Student: The target is DNA primase, with this sequence: MCSSWKDIIYYKPKKKATQTFKIDIDCHLNEEEIDLFVKTRKAILSSLGFTLIDYRYFQTERGMHFWFIAHGELLDDKTKNLYQFLLGDDHHRFDINRRRIERGIPWQKANILFSRIIDRKRNYDCEFKLRTYKKYLEKIEGDKNDFINYAIKVMLYD

The starting binder is: MRRRFRSFRDYFRAIAERDDILALFVLLQVIQRLERRLRSRRGRRRFIRKVRRVFRRFERGRLSLSDFIDALADAVDEAFRRVYRR

Co-folded model of the target and the binder:
Amino acid sequence: MCSSWKDIIYYKPKKKATQTFKIDIDCHLNEEEIDLFVKTRKAILSSLGFTLIDYRYFQTERGMHFWFIAHGELLDDKTKNLYQFLLGDDHHRFDINRRRIERGIPWQKANILFSRIIDRKRNYDCEFKLRTYKKYLEKIEGDKNDFINYAIKVMLYD
Amino acid sequence: MRRRFRSFRDYFRAIAERDDILALFVLLQVIQRLERRLRSRRGRRRFIRKVRRVFRRFERGRLSLSDFIDALADAVDEAFRRVYRR
Repeated sequence: MCSSWKDIIYYKPKKKATQTFKIDIDCHLNEEEIDLFVKTRKAILSSLGFTLIDYRYFQTERGMHFWFIAHGELLDDKTKNLYQFLLGDDHHRFDINRRRIERGIPWQKANILFSRIIDRKRNYDCEFKLRTYKKYLEKIEGDKNDFINYAIKVMLYD
Repeated sequence: MRRRFRSFRDYFRAIAERDDILALFVLLQVIQRLERRLRSRRGRRRFIRKVRRVFRRFERGRLSLSDFIDALADAVDEAFRRVYRR
């Protein structure tokens, strides 16, 4: 049977490094919203054993690109790709990267973001994401049942 | 030693051992993204029905939070594999 998540992590070298995670989201965020997004990504990275050092971003035609510079255990390419997906990266990019990794393409060449700076355009998916970010951060300060009830509400009743 | 990509269930179980609400938060984001990005209308409907059924079972008290997260991760993993099947 497949081993647990912890077993996968333990098979990697113990060497630590500063590593960059590249995220393509389909949402245009303003400065306050970027702060909220980054706070939630910092929490995800911390759960994955990474310390966020810095981040960079631009607006693109369809949304935004982010680079999260983080320090933690040196990851293999498959795990880097998975962590990018968990941080919110596009699932088509995840699949393309996976295929390139399987073909032996080096990570630097496999994991490319194409960026184009354009006027921002807010879409409805941004609003759901932002509400969910805010609700999640409120749980850090309050009752975790509030986030669970929010999740039930949005999935069953909204 | 296992070097292959494991299921989303394994990853979410590890996240949930640290912070179950974070695991749920990430799952909610992934579910929404998959709902929008699944190409097949039939596959999308099957995925959402399975997710909603898991939510209803949890709301009715039939799943622990841990089992709820596991079941959601299973639904995600199944949808993800279907996207990448031929």

All structures and effects on binding here are computed, not measured.

In the first trial, does lysine in place of the binder's Arg3 hurt binding?

Tutor: No, predicted binding is essentially unchanged. The loop arginine only grazes target Lys78, and lysine keeps the charge without finding a lasting partner. The starting design remains the running best.

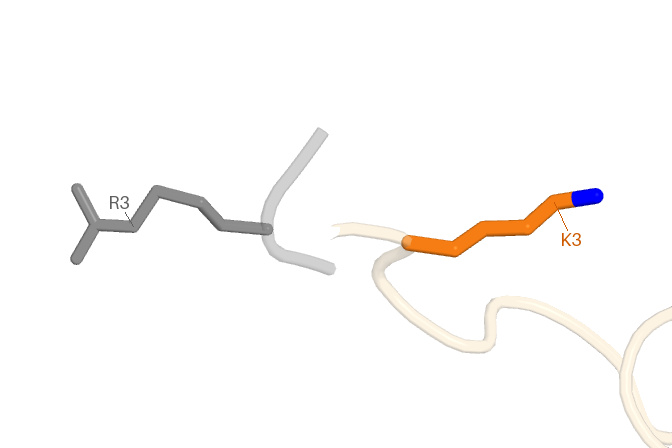
Lysine (orange) in place of Arg3 (gray), with the old binder overlaid on the new pose and no target residue (otherwise blue) near enough to draw. Throughout, dashed lines are the polar contacts of just the one model drawn; a bond that most other predictions lack is treated as absent in the text.

Student: Relative to the running best, would glutamate in place of Arg4, arginine in place of Val26 and methionine in place of Phe58 be expected to raise or lower binding?

Tutor: Lower it sharply, most likely, with no reliable bound pose. The loop's Arg4 hardly reaches the target, but Val26 in helix 2 rests on target Ile44, and Phe58 in helix 3 on target Ile148 and Ile152. Burying a charge at position 26 is a plausible cause, though no mutation is tested alone.

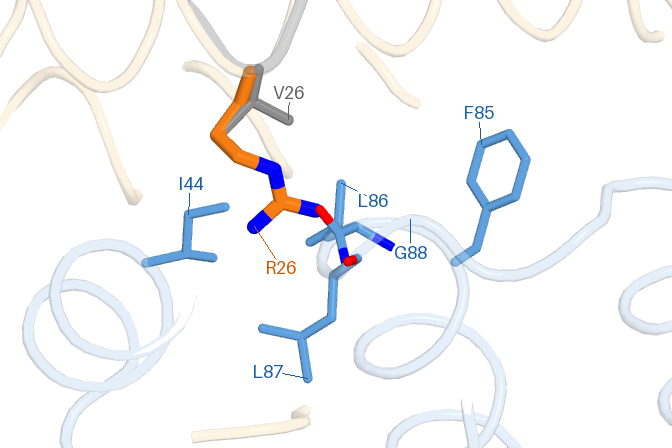
Arginine in place of Val26, overlaid on the earlier pose beside target Ile44, Phe85 and Leu86.

Student: Tell me if alanine in place of Glu59 compromises binding.

Tutor: No, modelled binding is intact. This helix 3 position still touches target Ile152 but loses its packing and hydrogen bond with target Tyr157, which therefore seem dispensable. With no gain, Glu59 stays.

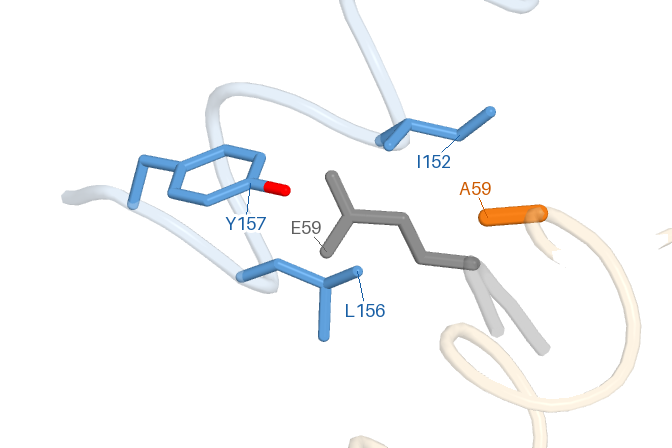
Alanine in place of Glu59, near target Ile152, Leu156 and Tyr157.

Student: Does arginine in place of Gln32 hurt binding?

Tutor: No, the prediction is about the same. Either side chain reaches from helix 2 to lie against target Phe128, and the charge finds no new partner. Gln32 is retained.

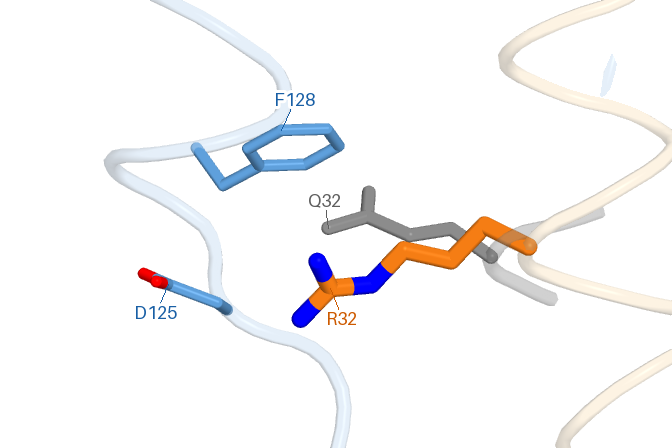
Arginine in place of Gln32, near target Asp125 and Phe128.

Student: Would proline in place of Phe5 be expected to raise or lower binding?

Tutor: Raise it, most likely, making this the running best. The loop phenylalanine only brushes target Lys78 and Leu82, and proline has no stable contact. The binder shifts, however, so that its Gln29 hydrogen-bonds to target Arg41, while its Arg18 and Tyr84 meet target Ser46 and Arg98, respectively. Proline restricts the backbone, so it may help indirectly.

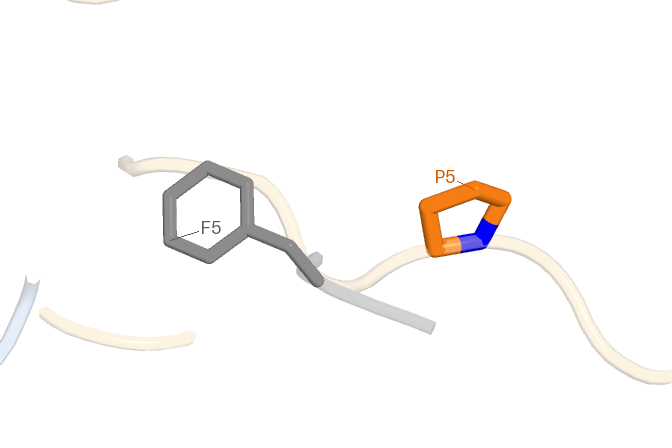
Proline in place of Phe5, with the old binder overlaid on the new pose and no target residue near enough to draw.

Student: Tell me if serine in place of Asp20, isoleucine in place of Val26 and threonine in place of Leu28 compromise binding.

Tutor: Yes, severely in the prediction, which finds no convincing pose. Along helix 2, Asp20 normally pairs with target Lys144, Val26 touches target Ile44, and Leu28 nestles against target Phe147, Ala151 and Met155. Losing a salt bridge, crowding position 26 or putting a hydroxyl against that greasy patch could each contribute.

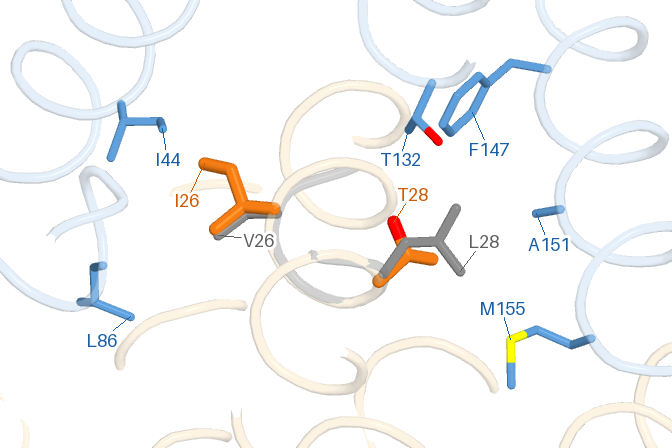
Threonine in place of Leu28 and isoleucine in place of Val26, overlaid on the earlier pose near target Ile44, Phe147 and Met155.

Student: Do tryptophan in place of Tyr11, alanine in place of Arg18 and asparagine in place of Arg52 hurt binding?

Tutor: Yes, predicted binding falls steeply, and the binder's placement becomes uncertain. In helix 1, Tyr11 fits against target Leu82, Tyr83 and Leu86, and Arg18 against target Ser46 and Ser47. Arg52 in helix 3 hydrogen-bonds to the target backbone at Met155 and Leu156. The larger ring may not fit, and the shorter side chains may not reach, but these effects cannot be separated.

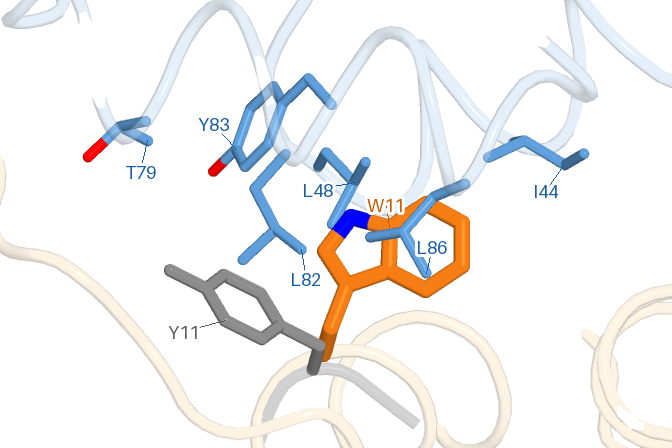
Tryptophan in place of Tyr11, overlaid on the earlier pose near target Leu82, Tyr83 and Leu86.

Student: Would lysine in place of Phe12 be expected to raise or lower binding?

Tutor: Lower it greatly, most likely, leaving no dependable pose. Phe12 in helix 1 covers target Leu86, and a charged amine is presumably a poor substitute for a ring on that nonpolar surface.

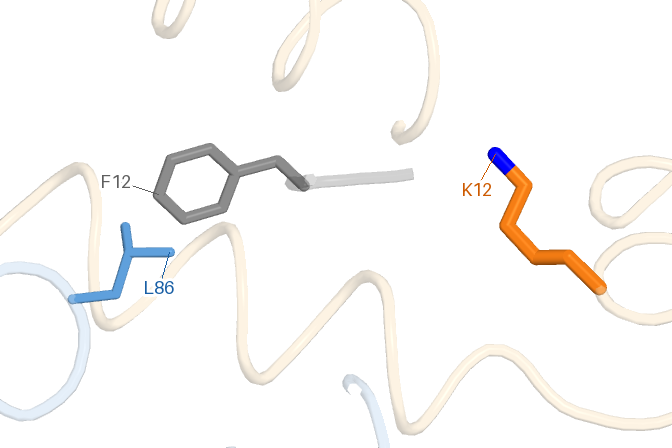
Lysine in place of Phe12, overlaid on the earlier pose beside target Leu86.

Student: Tell me if lysine in place of Leu34 compromises binding.

Tutor: Yes, modelled binding is badly compromised, and no clear pose emerges. Leu34 in helix 2 only skims target Phe85, so its contacts don't explain the loss. Perhaps it supports the binder's own fold.

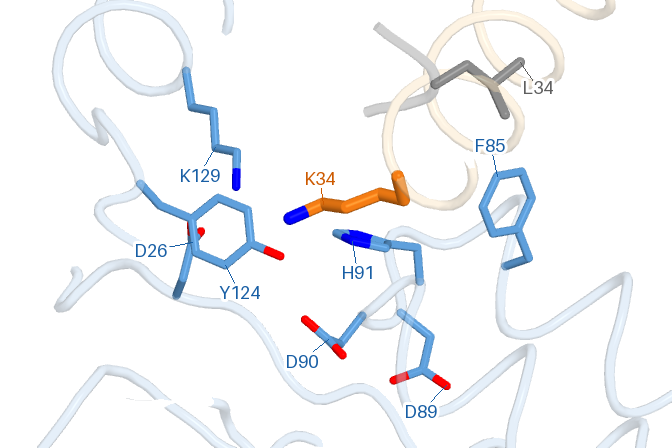
Lysine in place of Leu34, overlaid on the earlier pose near target Phe85, Asp89 and His91.

Student: Does tryptophan in place of Gln29 hurt binding?

Tutor: No, computed binding hardly moves. This helix 2 glutamine hydrogen-bonds to target Arg41 and touches target Tyr133. Tryptophan gives up the bond but spreads across target Phe37, Gly88, Lys129 and Tyr133, apparently an even trade. Gln29 stays.

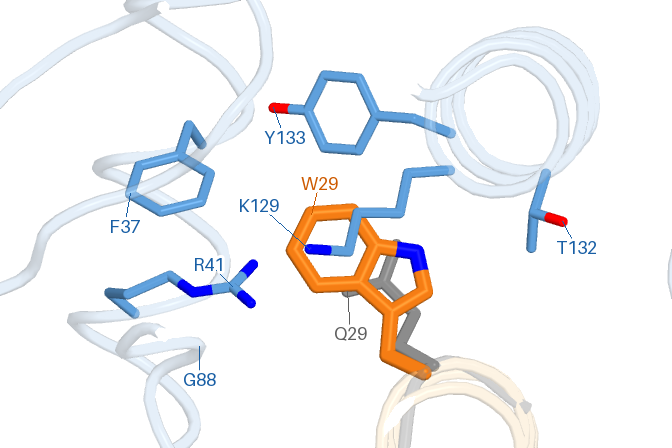
Tryptophan in place of Gln29, near target Phe37, Arg41, Lys129 and Tyr133.

Student: Would alanine in place of Leu24, aspartate in place of Gln29 and glycine in place of Arg52 be expected to raise or lower binding?

Tutor: Lower it a great deal, most likely. All three shorten side chains. Position 24 in helix 2 loses target Phe147, position 29 loses its bond to target Arg41, and position 52 loses its bonds to the target backbone. Glycine may also loosen helix 3, so the damage could be cumulative.

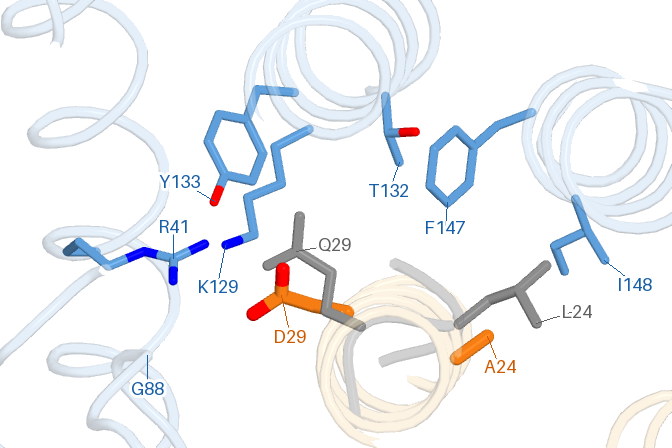
Aspartate in place of Gln29 and alanine in place of Leu24, near target Arg41, Tyr133, Phe147 and Ile148.

Student: Tell me if lysine in place of Arg6, arginine in place of Ser7 and alanine in place of Arg33 compromise binding.

Tutor: They don't; they are predicted to strengthen it, and all three join the running best. Neither new loop residue holds on to the target. In helix 2, Ala33 still touches target Phe85 but gives up arginine's bonds to the target backbone. Meanwhile, binder Gln29 gains a backbone bond at target Leu86, and binder Leu24 reaches target Ala151, though binder Asp20 loses its salt bridge. A smaller residue may let the helix settle better, but its contribution isn't isolated.

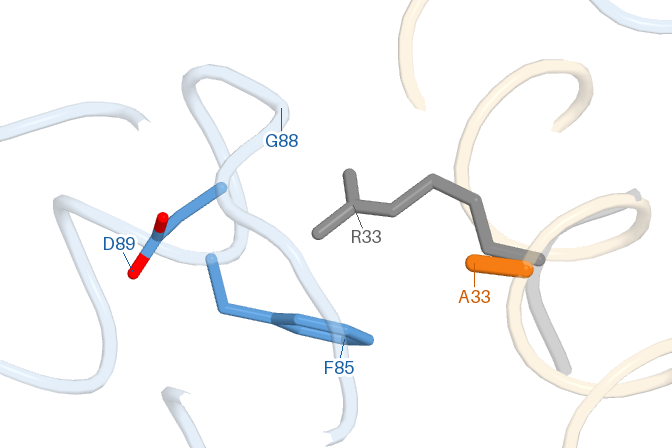
Alanine in place of Arg33, near target Phe85, Gly88 and Asp89.

Student: Does leucine in place of Gln32 hurt binding?

Tutor: No, expected binding is essentially unchanged. Leucine keeps the contact with target Phe128 but cannot hydrogen-bond to target Asp125 as glutamine now does. That bond seems optional, and the mutation isn't carried forward.

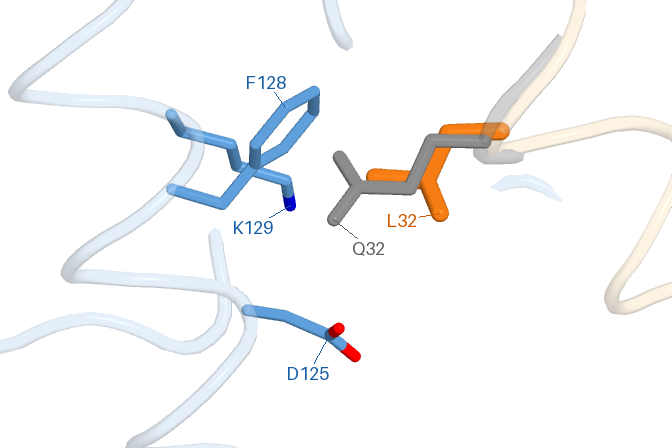
Leucine in place of Gln32, near target Asp125, Phe128 and Lys129.

Student: Would leucine in place of Arg4, tyrosine in place of Ala14 and glutamate in place of Arg36 be expected to raise or lower binding?

Tutor: Raise it, most likely, and the running best takes all three. Leu4 gives the loop a contact with target Glu73, and Tyr14 in helix 1 reaches target Leu48, whereas alanine only grazed target Ser47. Binder Asp20 also regains its salt bridge. In helix 2, though, Glu36 trades a salt bridge with target Asp125 for like charges close by, at target Asp26 and Asp125. The added packing may outweigh that repulsion, but no single mutation can be credited.

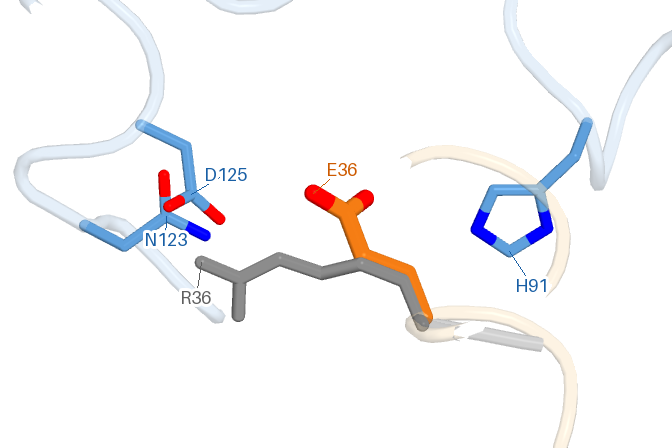
Glutamate in place of Arg36, near target His91, Asn123 and Asp125.

Student: Tell me if valine in place of Ile21 compromises binding.

Tutor: No, predicted binding is intact. One carbon smaller, valine in helix 2 loses target Ile148 but keeps target Tyr136, Lys144 and Phe147, which seems sufficient. Ile21 stays.

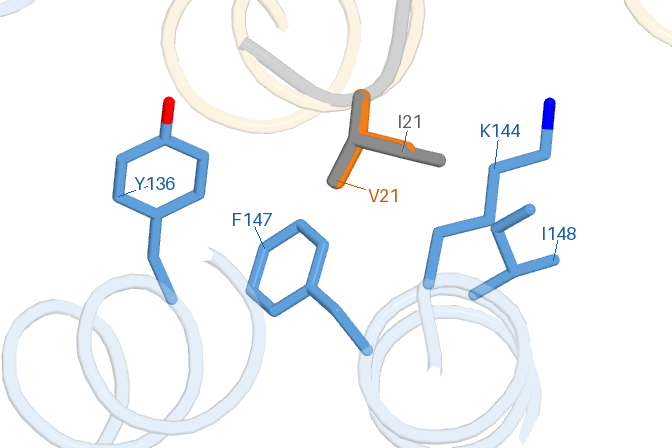
Valine in place of Ile21, near target Tyr136, Lys144, Phe147 and Ile148.

Student: Does alanine in place of Arg37 hurt binding?

Tutor: No, it is predicted to help, and it enters the running best. This helix 2 arginine pairs with target Asp95 but also sits near the positive target Arg99. Alanine keeps the contact with target His91 and drops both charge interactions. Relief from repulsion or crowding may be worth more than the salt bridge.

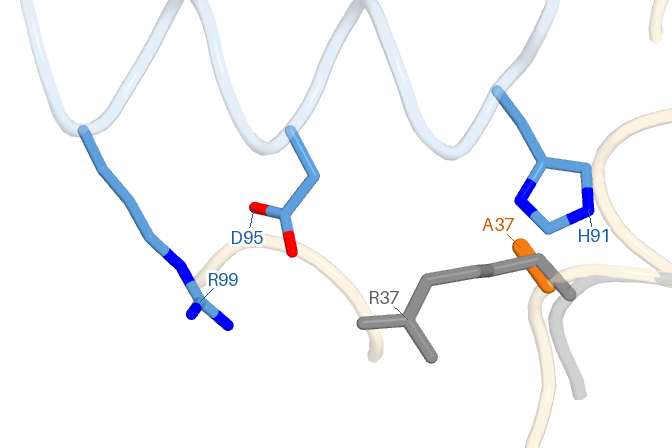
Alanine in place of Arg37, near target His91, Asp95 and Arg99.

Student: Would histidine in place of Gln29, arginine in place of Ala33 and arginine in place of Glu36 be expected to raise or lower binding?

Tutor: Lower it sharply, most likely. Arg33 recovers bonds to the target backbone, and Arg36 its salt bridge with target Asp125. His29, however, leans on target Lys129 and loses glutamine's bonds to target Arg41 and Leu86. Both arginines occur in earlier running bests, which casts suspicion on histidine, but tryptophan loses the Arg41 bond harmlessly, so the cause remains uncertain.

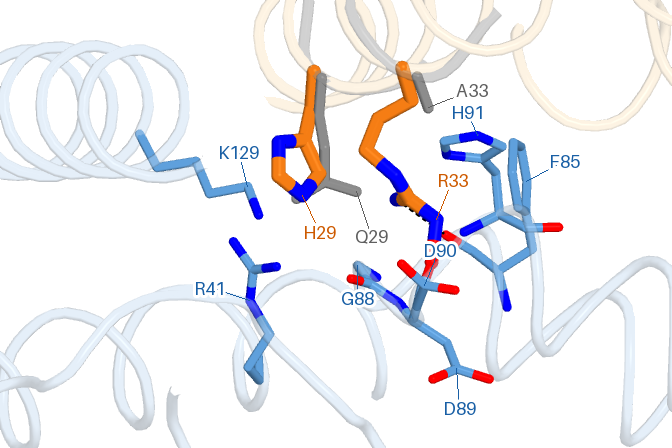
Histidine in place of Gln29 and arginine in place of Ala33, near target Arg41, Phe85, Asp89 and Lys129.

Student: Which design is best overall?

Tutor: The one carrying Leu4, Pro5, Lys6, Arg7, Tyr14, Ala33, Glu36 and Ala37. It has a confidently modelled interface and is predicted to bind far better than the start. Its sequence is: MRRLPKRFRDYFRYIAERDDILALFVLLQVIQALEEALRSRRGRRRFIRKVRRVFRRFERGRLSLSDFIDALADAVDEAFRRVYRR

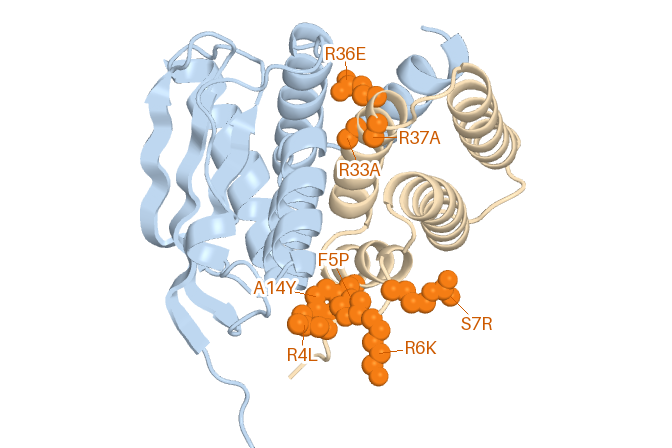
The final complex, with the target pale blue, the binder pale orange and side chains that differ from the start as orange spheres.

Student: What does this target want from a binder?

Tutor: The predictions favor a broad nonpolar face. Aromatic binder residues 8, 11, 12 and 80 cover the target's Leu82, Phe85 and Leu86 patch. Hydrophobic binder residues 21, 22, 24, 25, 26, 28, 55 and 58 cover the target surface around Ile44, Tyr136, Phe147, Ile148 and Met155. Polar contacts complete it: binder Asp19 and Asp20 meet target lysines, Gln29 meets target Arg41, and Arg52 meets the target backbone. Most of these roles are inferred from contacts, without a single mutation to test them.

On the binder, the predictions also favor proline at 5 and alanine at 37, while Leu4, Tyr14 and Ala33 have support only within groups. Positions 3, 21, 32 and 59 tolerate the replacements tried, and 29 accepts tryptophan. The predictions argue against lysine at 12 or 34 and, less certainly, against charging or shrinking the nonpolar face, or aspartate or histidine at 29. They don't reward hydrogen bonds and salt bridges automatically, so judge each by its neighbours.